Our target was an ABM domain-containing protein. The site on it was a helical stretch with its adjoining loop, alongside a patch of beta strands, offering both hydrophobic side chains and exposed backbone groups.

Here is the target's sequence: MKYIFEIPIKEGYTAEDYAEAWLRASELIQRAPGACGTELHRMIGDPDRLIAIAQWENKASRDAMELQHNPDVAEIVRSAAAFCEIRPIGEFEDPERVVNPSTGH

And here is the 73-residue minibinder we started from: SEEERKRRQERLVRRMKELAAEHDRARRAGDREAMERILAQMQAVMGEMENPGSAMFALKVISRAERDIEEAQ

Backbone model:
């Protein structure tokens, strides 16, 4: 499954401020059972708008991670409140359809 | 104990939901001073959270409260 959220950066702060916090939190979160990687993307044309795409084996794994005692992650999230908003886009199943470019040009 | 820690985190989430409802009532009443006071209480509650999910939920609630204060001008 994928969990996707948008991160508008607040005025007076930079995407780099958030990205540093995001890296620290993500390294801890990715230790949880069922974590399958995560990535942070900058919006083309709006340097103060990011999205994060986290991948998990299943929803139960991600829900279990959210309920774990992890005060270091909680503190990083608290500090990020000064820099940004968090707007969940949603939770998505693995790809139902995949189309790839042709090989052999 | 682990069970006591879990129950405390659940109480903090419930408190955050209560504060969100109080903030919304203050917004409807046009009481900006109350909205700011409740926002400070929300921030204090988030400071006691120790789960990733609780902290993210609190950040979402606080972000909405901040936008509502800005729009109440």
């Amino acid at each position: 499954m994928k969990y996707i959220f948008e991160i508008p950066i607040k005025e007076g702060y930079t995407a780099e401020d958030y990205a540093e916090a995001w890296l620290r939190a993500s390294e801890l979160i990715q230790r949880a059972p069922g974590a399958c990687g995560t990535e942070l993307h900058r919006m083309i044309g709006d340097p103060d708008r990011l999205i994060a795409i986290a991948q998990w084996e299943n929803k139960a794994s991600r829900d279990a991670m959210e309920l774990q005692h992890n005060p270091d992650v909680a503190e990083i999230v608290r500090s990020a409140a000064a820099f940004c908003e968090i707007r969940p886009i949603g939770e998505f199943e693995d790809p139902e359809r995949v189309v790839n470019p042709s090989t052999g040009h | 104990s682990e069970e006591e820690r879990k129950r405390r985190q659940e109480r903090l989430v419930r408190r955050m939901k209560e504060l969100a409802a109080e903030h919304d009532r203050a917004r409807r009443a046009g009481d900006r001073e109350a909205m700011e006071r409740i926002l400070a209480q929300m921030q204090a509650v988030m400071g006691e959270m120790e789960n990733p999910g609780s902290a993210m939920f609190a950040l979402k609630v606080i972000s909405r409260a901040e936008r509502d204060i800005e729009e109440a001008q």

Every structure and every change in binding here was predicted by computation, and none was measured.

The binder met the site with the end of helix 2, the following loop, and helix 3. Its loop made hydrogen bonds around target residues L67 to N70 and with R78, while its A55, M56 and L59 covered the target's A74, V77, A81 and I86. Each variant was built on the best design at the time, which I'll call the template, and compared with it.

## M56D in helix 3

Variant M56D behaved, in the prediction, as a severely compromised binder. The methionine had rested on the target's V77 and I86; with aspartate, the binder could not be placed reliably, so there were no new contacts to read. The likely problem was a short, charged side chain facing a hydrophobic patch, with nothing to repay the cost of shedding its water.

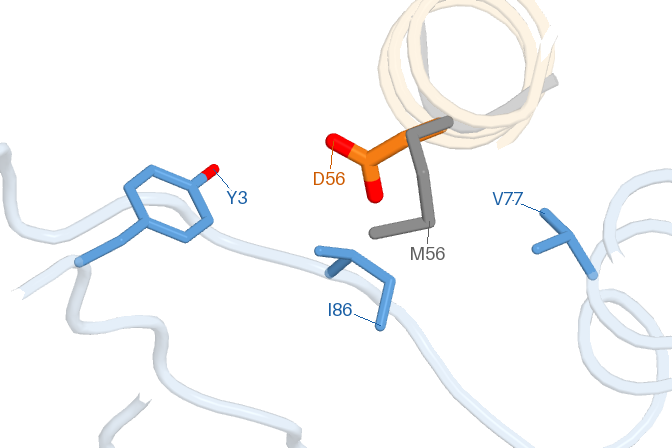
M56D laid onto the template's pose, with the old side chain in gray, the new one in orange, and target residues Y3, V77 and I86 in blue. Dashes in these pictures mark polar contacts in a single prediction; the text counts only contacts that most of the models share.

## M56I in helix 3

M56I was evaluated next, and the predicted effect on binding was unfavorable. Isoleucine kept the contact with target V77 but lost I86. Being hydrophobic was apparently not enough: isoleucine branches close to the backbone and lacks methionine's reach. The template kept M56.

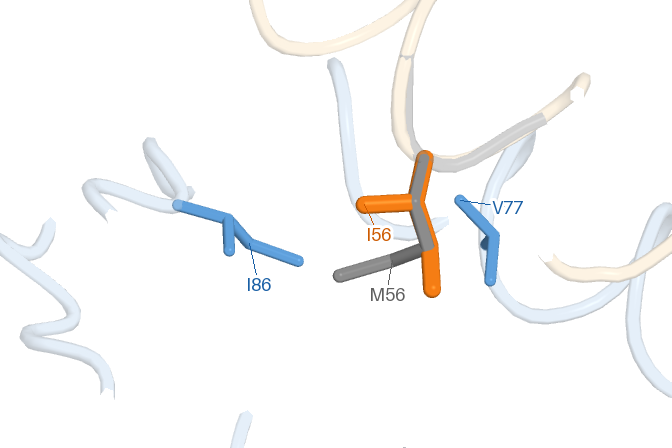
M56I beside target residues V77 and I86.

## N51H in the loop

After N51H, the binder was predicted to hold the target more loosely than the template did. Like asparagine, histidine lay against target L67 and hydrogen-bonded to its backbone, and it also touched Q68 and H69. Elsewhere, though, the binder's M56 lost target I86. Perhaps accommodating the ring shifted the binder, trading a hydrophobic contact for less useful ones.

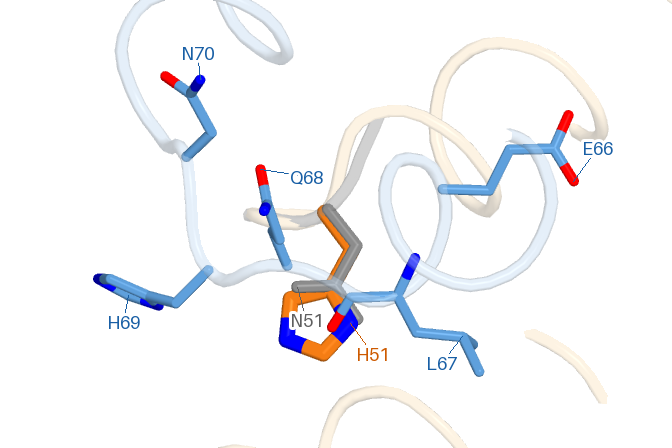
N51H with the target stretch from E66 to N70.

## E50Y in the loop

For E50Y, computed binding was lower. Tyrosine preserved the packing against target H69 and P71 and the backbone-to-backbone hydrogen bond with N70, but gave up glutamate's hydrogen bond to H69. Either that loss or the stiff, bulky ring could have been responsible, and this variant alone could not separate them.

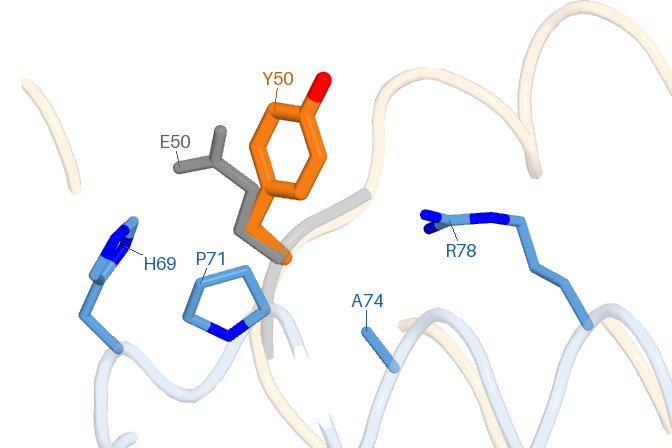
E50Y among target residues H69, P71, A74 and R78.

## E50R in the loop

E50R against the template came out equivalent in predicted binding, and was not adopted. Arginine kept the same contacts as tyrosine and likewise lost the hydrogen bond to target H69. It also brought a positive charge near target R78, which lost its bond to the binder's M49 backbone. That tolerance suggested that a long, flexible, polar side chain mattered more here than its charge or the bond to H69.

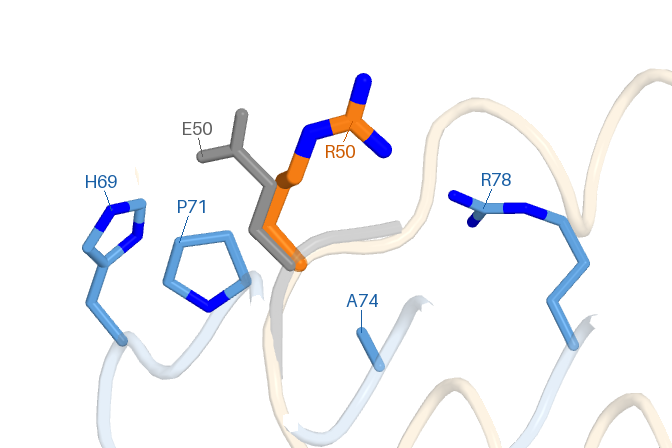
E50R among target residues H69, P71, A74 and R78.

## M49E in the loop

Variant M49E was modelled as a much poorer binder. Both residues bonded to target R78 through their backbone, and glutamate formed no salt bridge with it. The binder's Q9 and M56 picked up target L67 and F5, respectively, while its E50 lost target P71. These small shifts did not explain so large a drop.

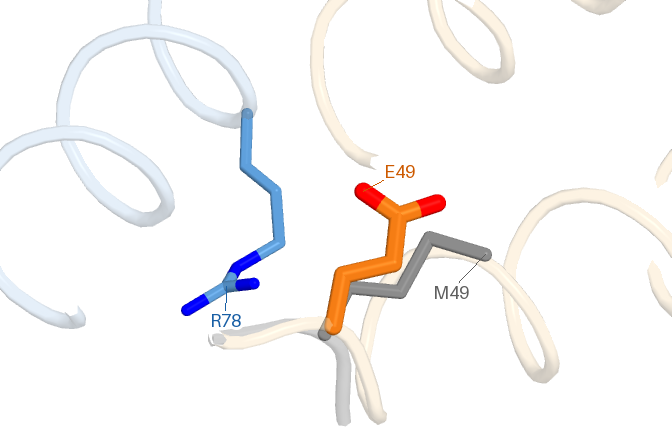
M49E next to target R78.

## M49I in the loop

When M49I was evaluated, the computed verdict was unfavorable. The backbone bond to target R78 survived the replacement, and the binder's M46 even gained a contact with target V77, so the contacts offered no clear cause. One possibility is that a beta-branched residue fitted poorly with the shape of this loop.

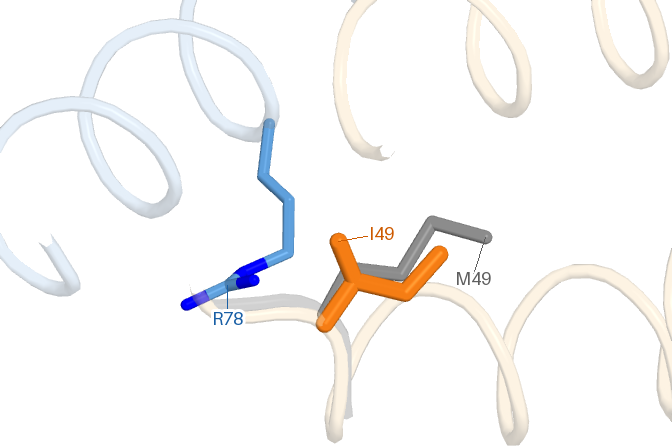
M49I next to target R78.

## G47L in helix 2

After G47L, the binder was expected to hold on about as tightly as the template. Leucine, like glycine, only grazed target R78, and the neighboring binder residue M46 lost its backbone bond to that arginine. The added bulk seemed to find little to engage, and the starting design remained the template.

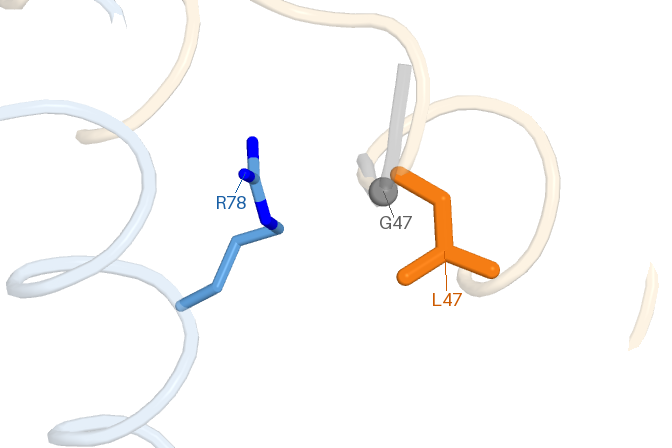
G47L near target R78.

## M49A in the loop

For M49A, predicted binding was higher, and this variant became the template. Alanine retained the backbone bond to target R78, and the changes appeared elsewhere. The binder's N51 now touched target E66, its M56 reached target F5, and its S63 hydrogen-bonded to the backbone of target I86. Meanwhile, its E50 gave up the hydrogen bond to target H69 and the contact with P71. Trimming the side chain may have let helix 3 settle more closely against the strands.

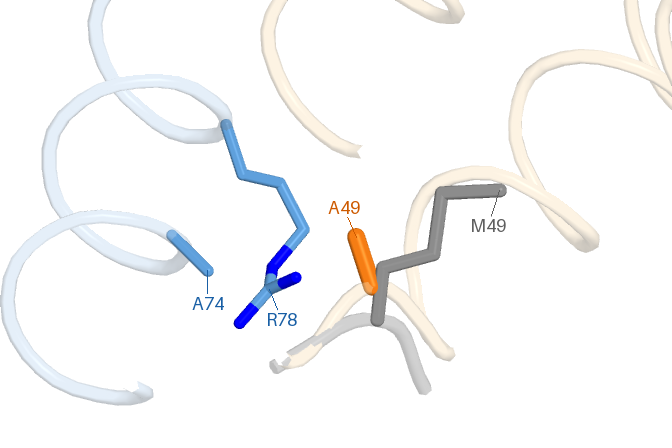
M49A with target residues A74 and R78.

## N51S in the loop

N51S, set against the new template, was equivalent in the prediction. Asparagine had leaned on target E66 and L67, whereas serine made a hydrogen bond to the backbone of that same E66. One interaction plausibly paid for the other, suggesting that either small polar residue could serve. The template kept N51.

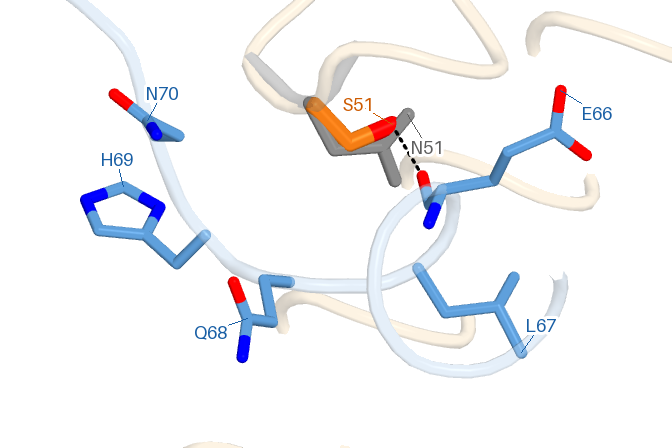
N51S with the target stretch from E66 to N70.

## M46F in helix 2

Variant M46F behaved as an improved binder in the model. Methionine had rested only against target R78. Phenylalanine spread across V77, R78 and A81, and its backbone hydrogen-bonded to R78. The broad ring probably covered this nonpolar face of the target helix more fully, outweighing a lost contact between the binder's N51 and target E66. The template now carried M46F/M49A.

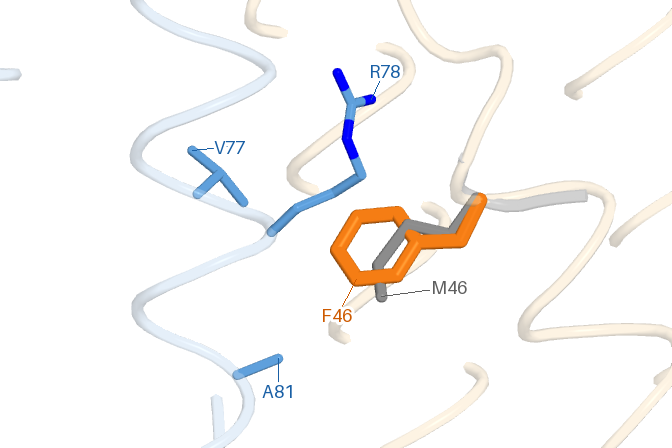
M46F against target residues V77, R78 and A81.

## S54D in helix 3

S54D was assessed on that template, and the predicted effect was strongly unfavorable. Serine and aspartate both merely brushed target E66, so the contacts did not account for the result. Repulsion between the two acidic side chains was a possible cause, but only a guess.

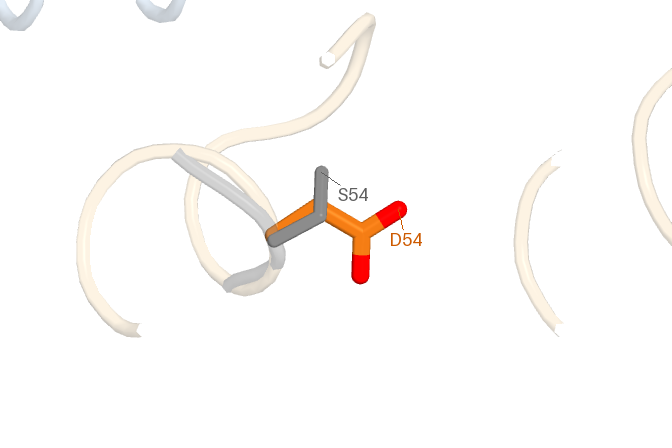
S54D on the binder, with no target residue close enough to be drawn.

## A49G in the loop

After A49G, the modelled hold on the target was far looser than the template's. The backbone bond to target R78 persisted, but the binder's M56 slipped off target F5. Smaller, then, was not always better at this position. Glycine allows many more backbone conformations, and it may have loosened a loop that alanine kept in shape.

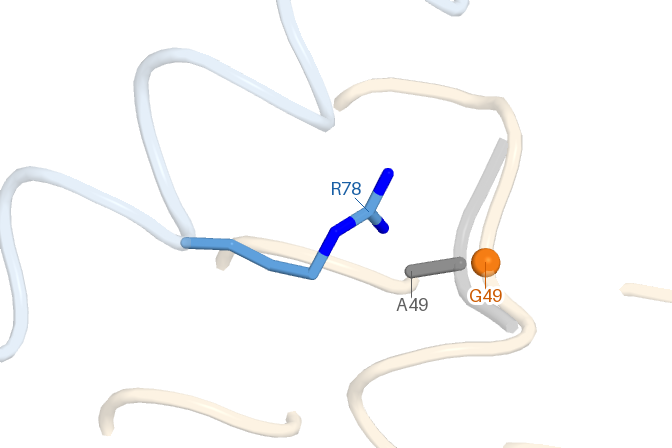
A49G next to target R78.

## E50A in the loop

For E50A, binding was predicted to be lower. The backbone bond with target N70 remained, as one might expect of an interaction that uses no side chain, but alanine no longer touched target H69. That fitted the earlier hint from arginine that side-chain length was useful here.

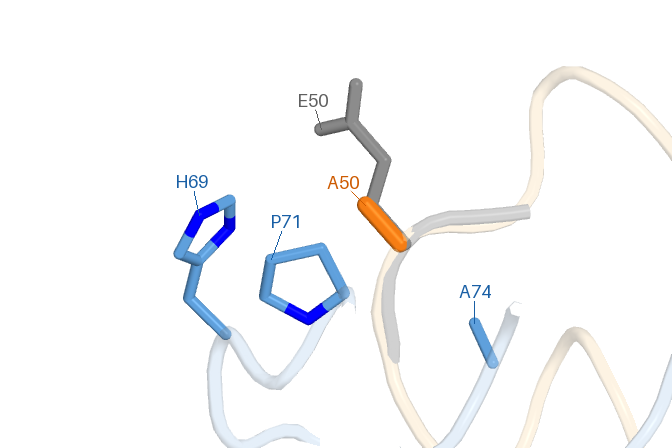
E50A with target residues H69, P71 and A74.

## M56T in helix 3

M56T versus the template was weaker in computed binding. Methionine had spanned target F5, V77 and I86, whereas threonine touched only V77, and the binder's S63 also lost its hydrogen bond to the backbone of target I86. As with isoleucine, a shorter, branched replacement seemed unable to reach across to the strands.

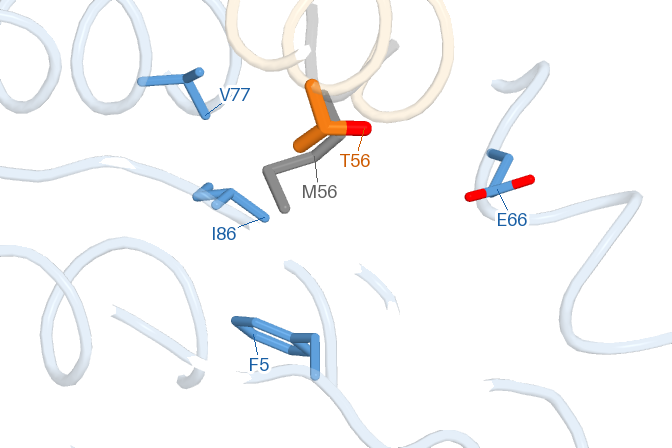
M56T with target residues F5, E66, V77 and I86.

## E50Y in the loop, revisited

On the M46F/M49A template, variant E50Y behaved in the model as a badly compromised binder. Tyrosine matched glutamate's contacts with target H69 and N70, but the binder's F46 lost target A81. This time glutamate had no hydrogen bond to H69 to lose, which pointed toward the ring itself as the difficulty, perhaps through a disturbance of the nearby packing.

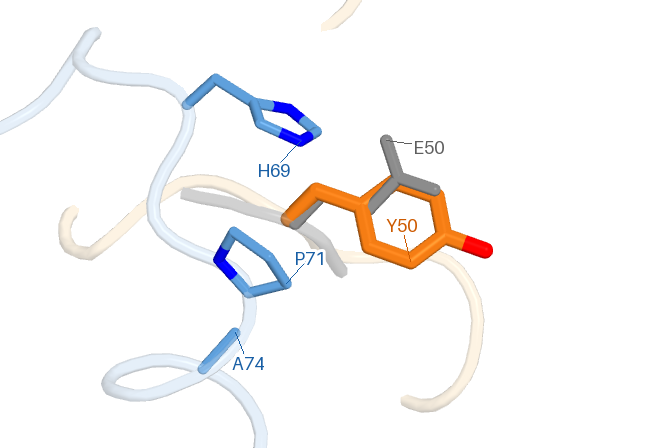
E50Y with target residues H69, P71 and A74.

## P52I at the start of helix 3

P52I was evaluated, and the model's call was unfavorable. Proline had nestled among target M65, E66, N70 and V73. Isoleucine exchanged E66 in that set for I29, and the binder's M56 lost both target F5 and I86. Proline's fixed backbone suits the first turn of a helix, and it may have helped aim the rest of helix 3 at the strands.

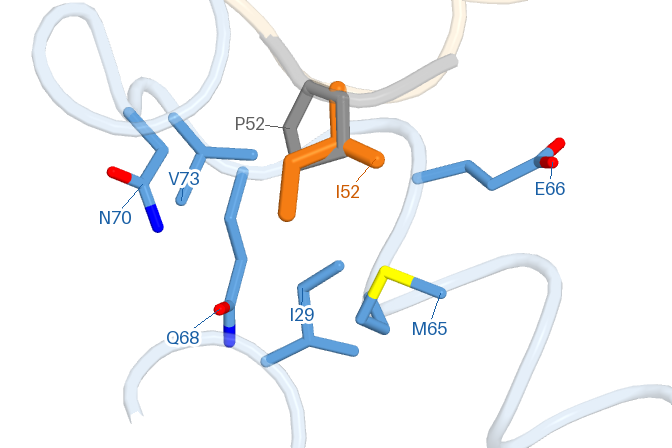
P52I among target residues I29, M65, E66, Q68, N70 and V73.

## A49L in the loop

After A49L, the binder was predicted to grip the target more loosely than the template did. Leucine kept the backbone bond to target R78, and the binder's E50 regained its hydrogen bond to target H69 and its contact with P71. In helix 3, however, P52 lost target E66, S63 lost its bond to target I86, and R67 stopped touching target R87. This partly reversed the changes seen with M49A, suggesting that bulk here favored loop contacts at the helix's expense.

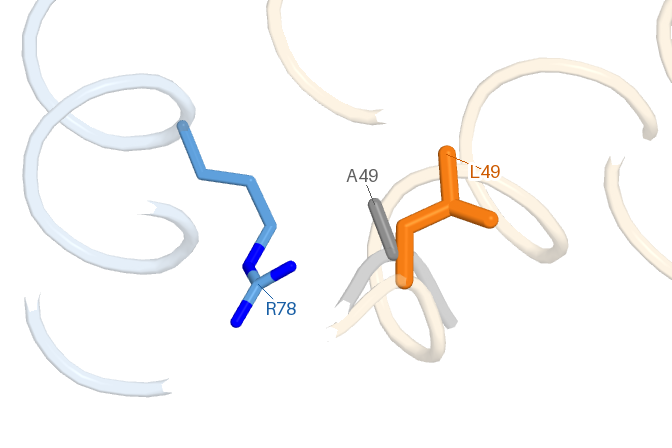
A49L next to target R78.

## What the target asked of a binder

The best design overall was M46F/M49A, predicted to bind far better than the starting design, with a confidently modelled interface.

Here is its sequence: SEEERKRRQERLVRRMKELAAEHDRARRAGDREAMERILAQMQAVFGEAENPGSAMFALKVISRAERDIEEAQ

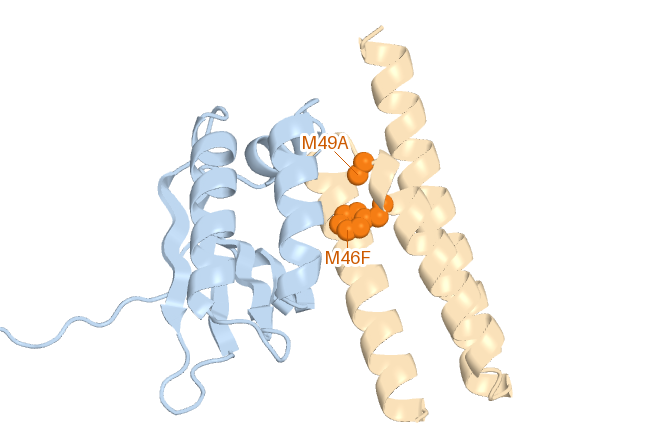
The whole final complex, with the target in pale blue, the binder in pale orange, and the side chains introduced by M46F/M49A as orange spheres.

The predictions favored a binder that covered the target's hydrophobic surface from the helix across to the strands. That meant an aromatic ring at binder position 46, over target V77, R78 and A81, and a long, unbranched hydrophobic residue at 56, reaching target F5, V77 and I86. Proline was preferred to isoleucine at 52. The binder's A55, L59 and S63, and the salt bridges from its E66 and R67 to target K10 and E85, extended the interface, though none was varied.

In the binder's loop, the predictions favored alanine at 49, a long, flexible polar residue at 50, and a small polar one at 51, with backbone hydrogen bonds tying this region to target R78, N70 and E66. They argued against shorter side chains at 56, glycine or bulky residues at 49, tyrosine or alanine at 50, and histidine at 51, and they weighed heavily against a negative charge at 49, 54 or 56.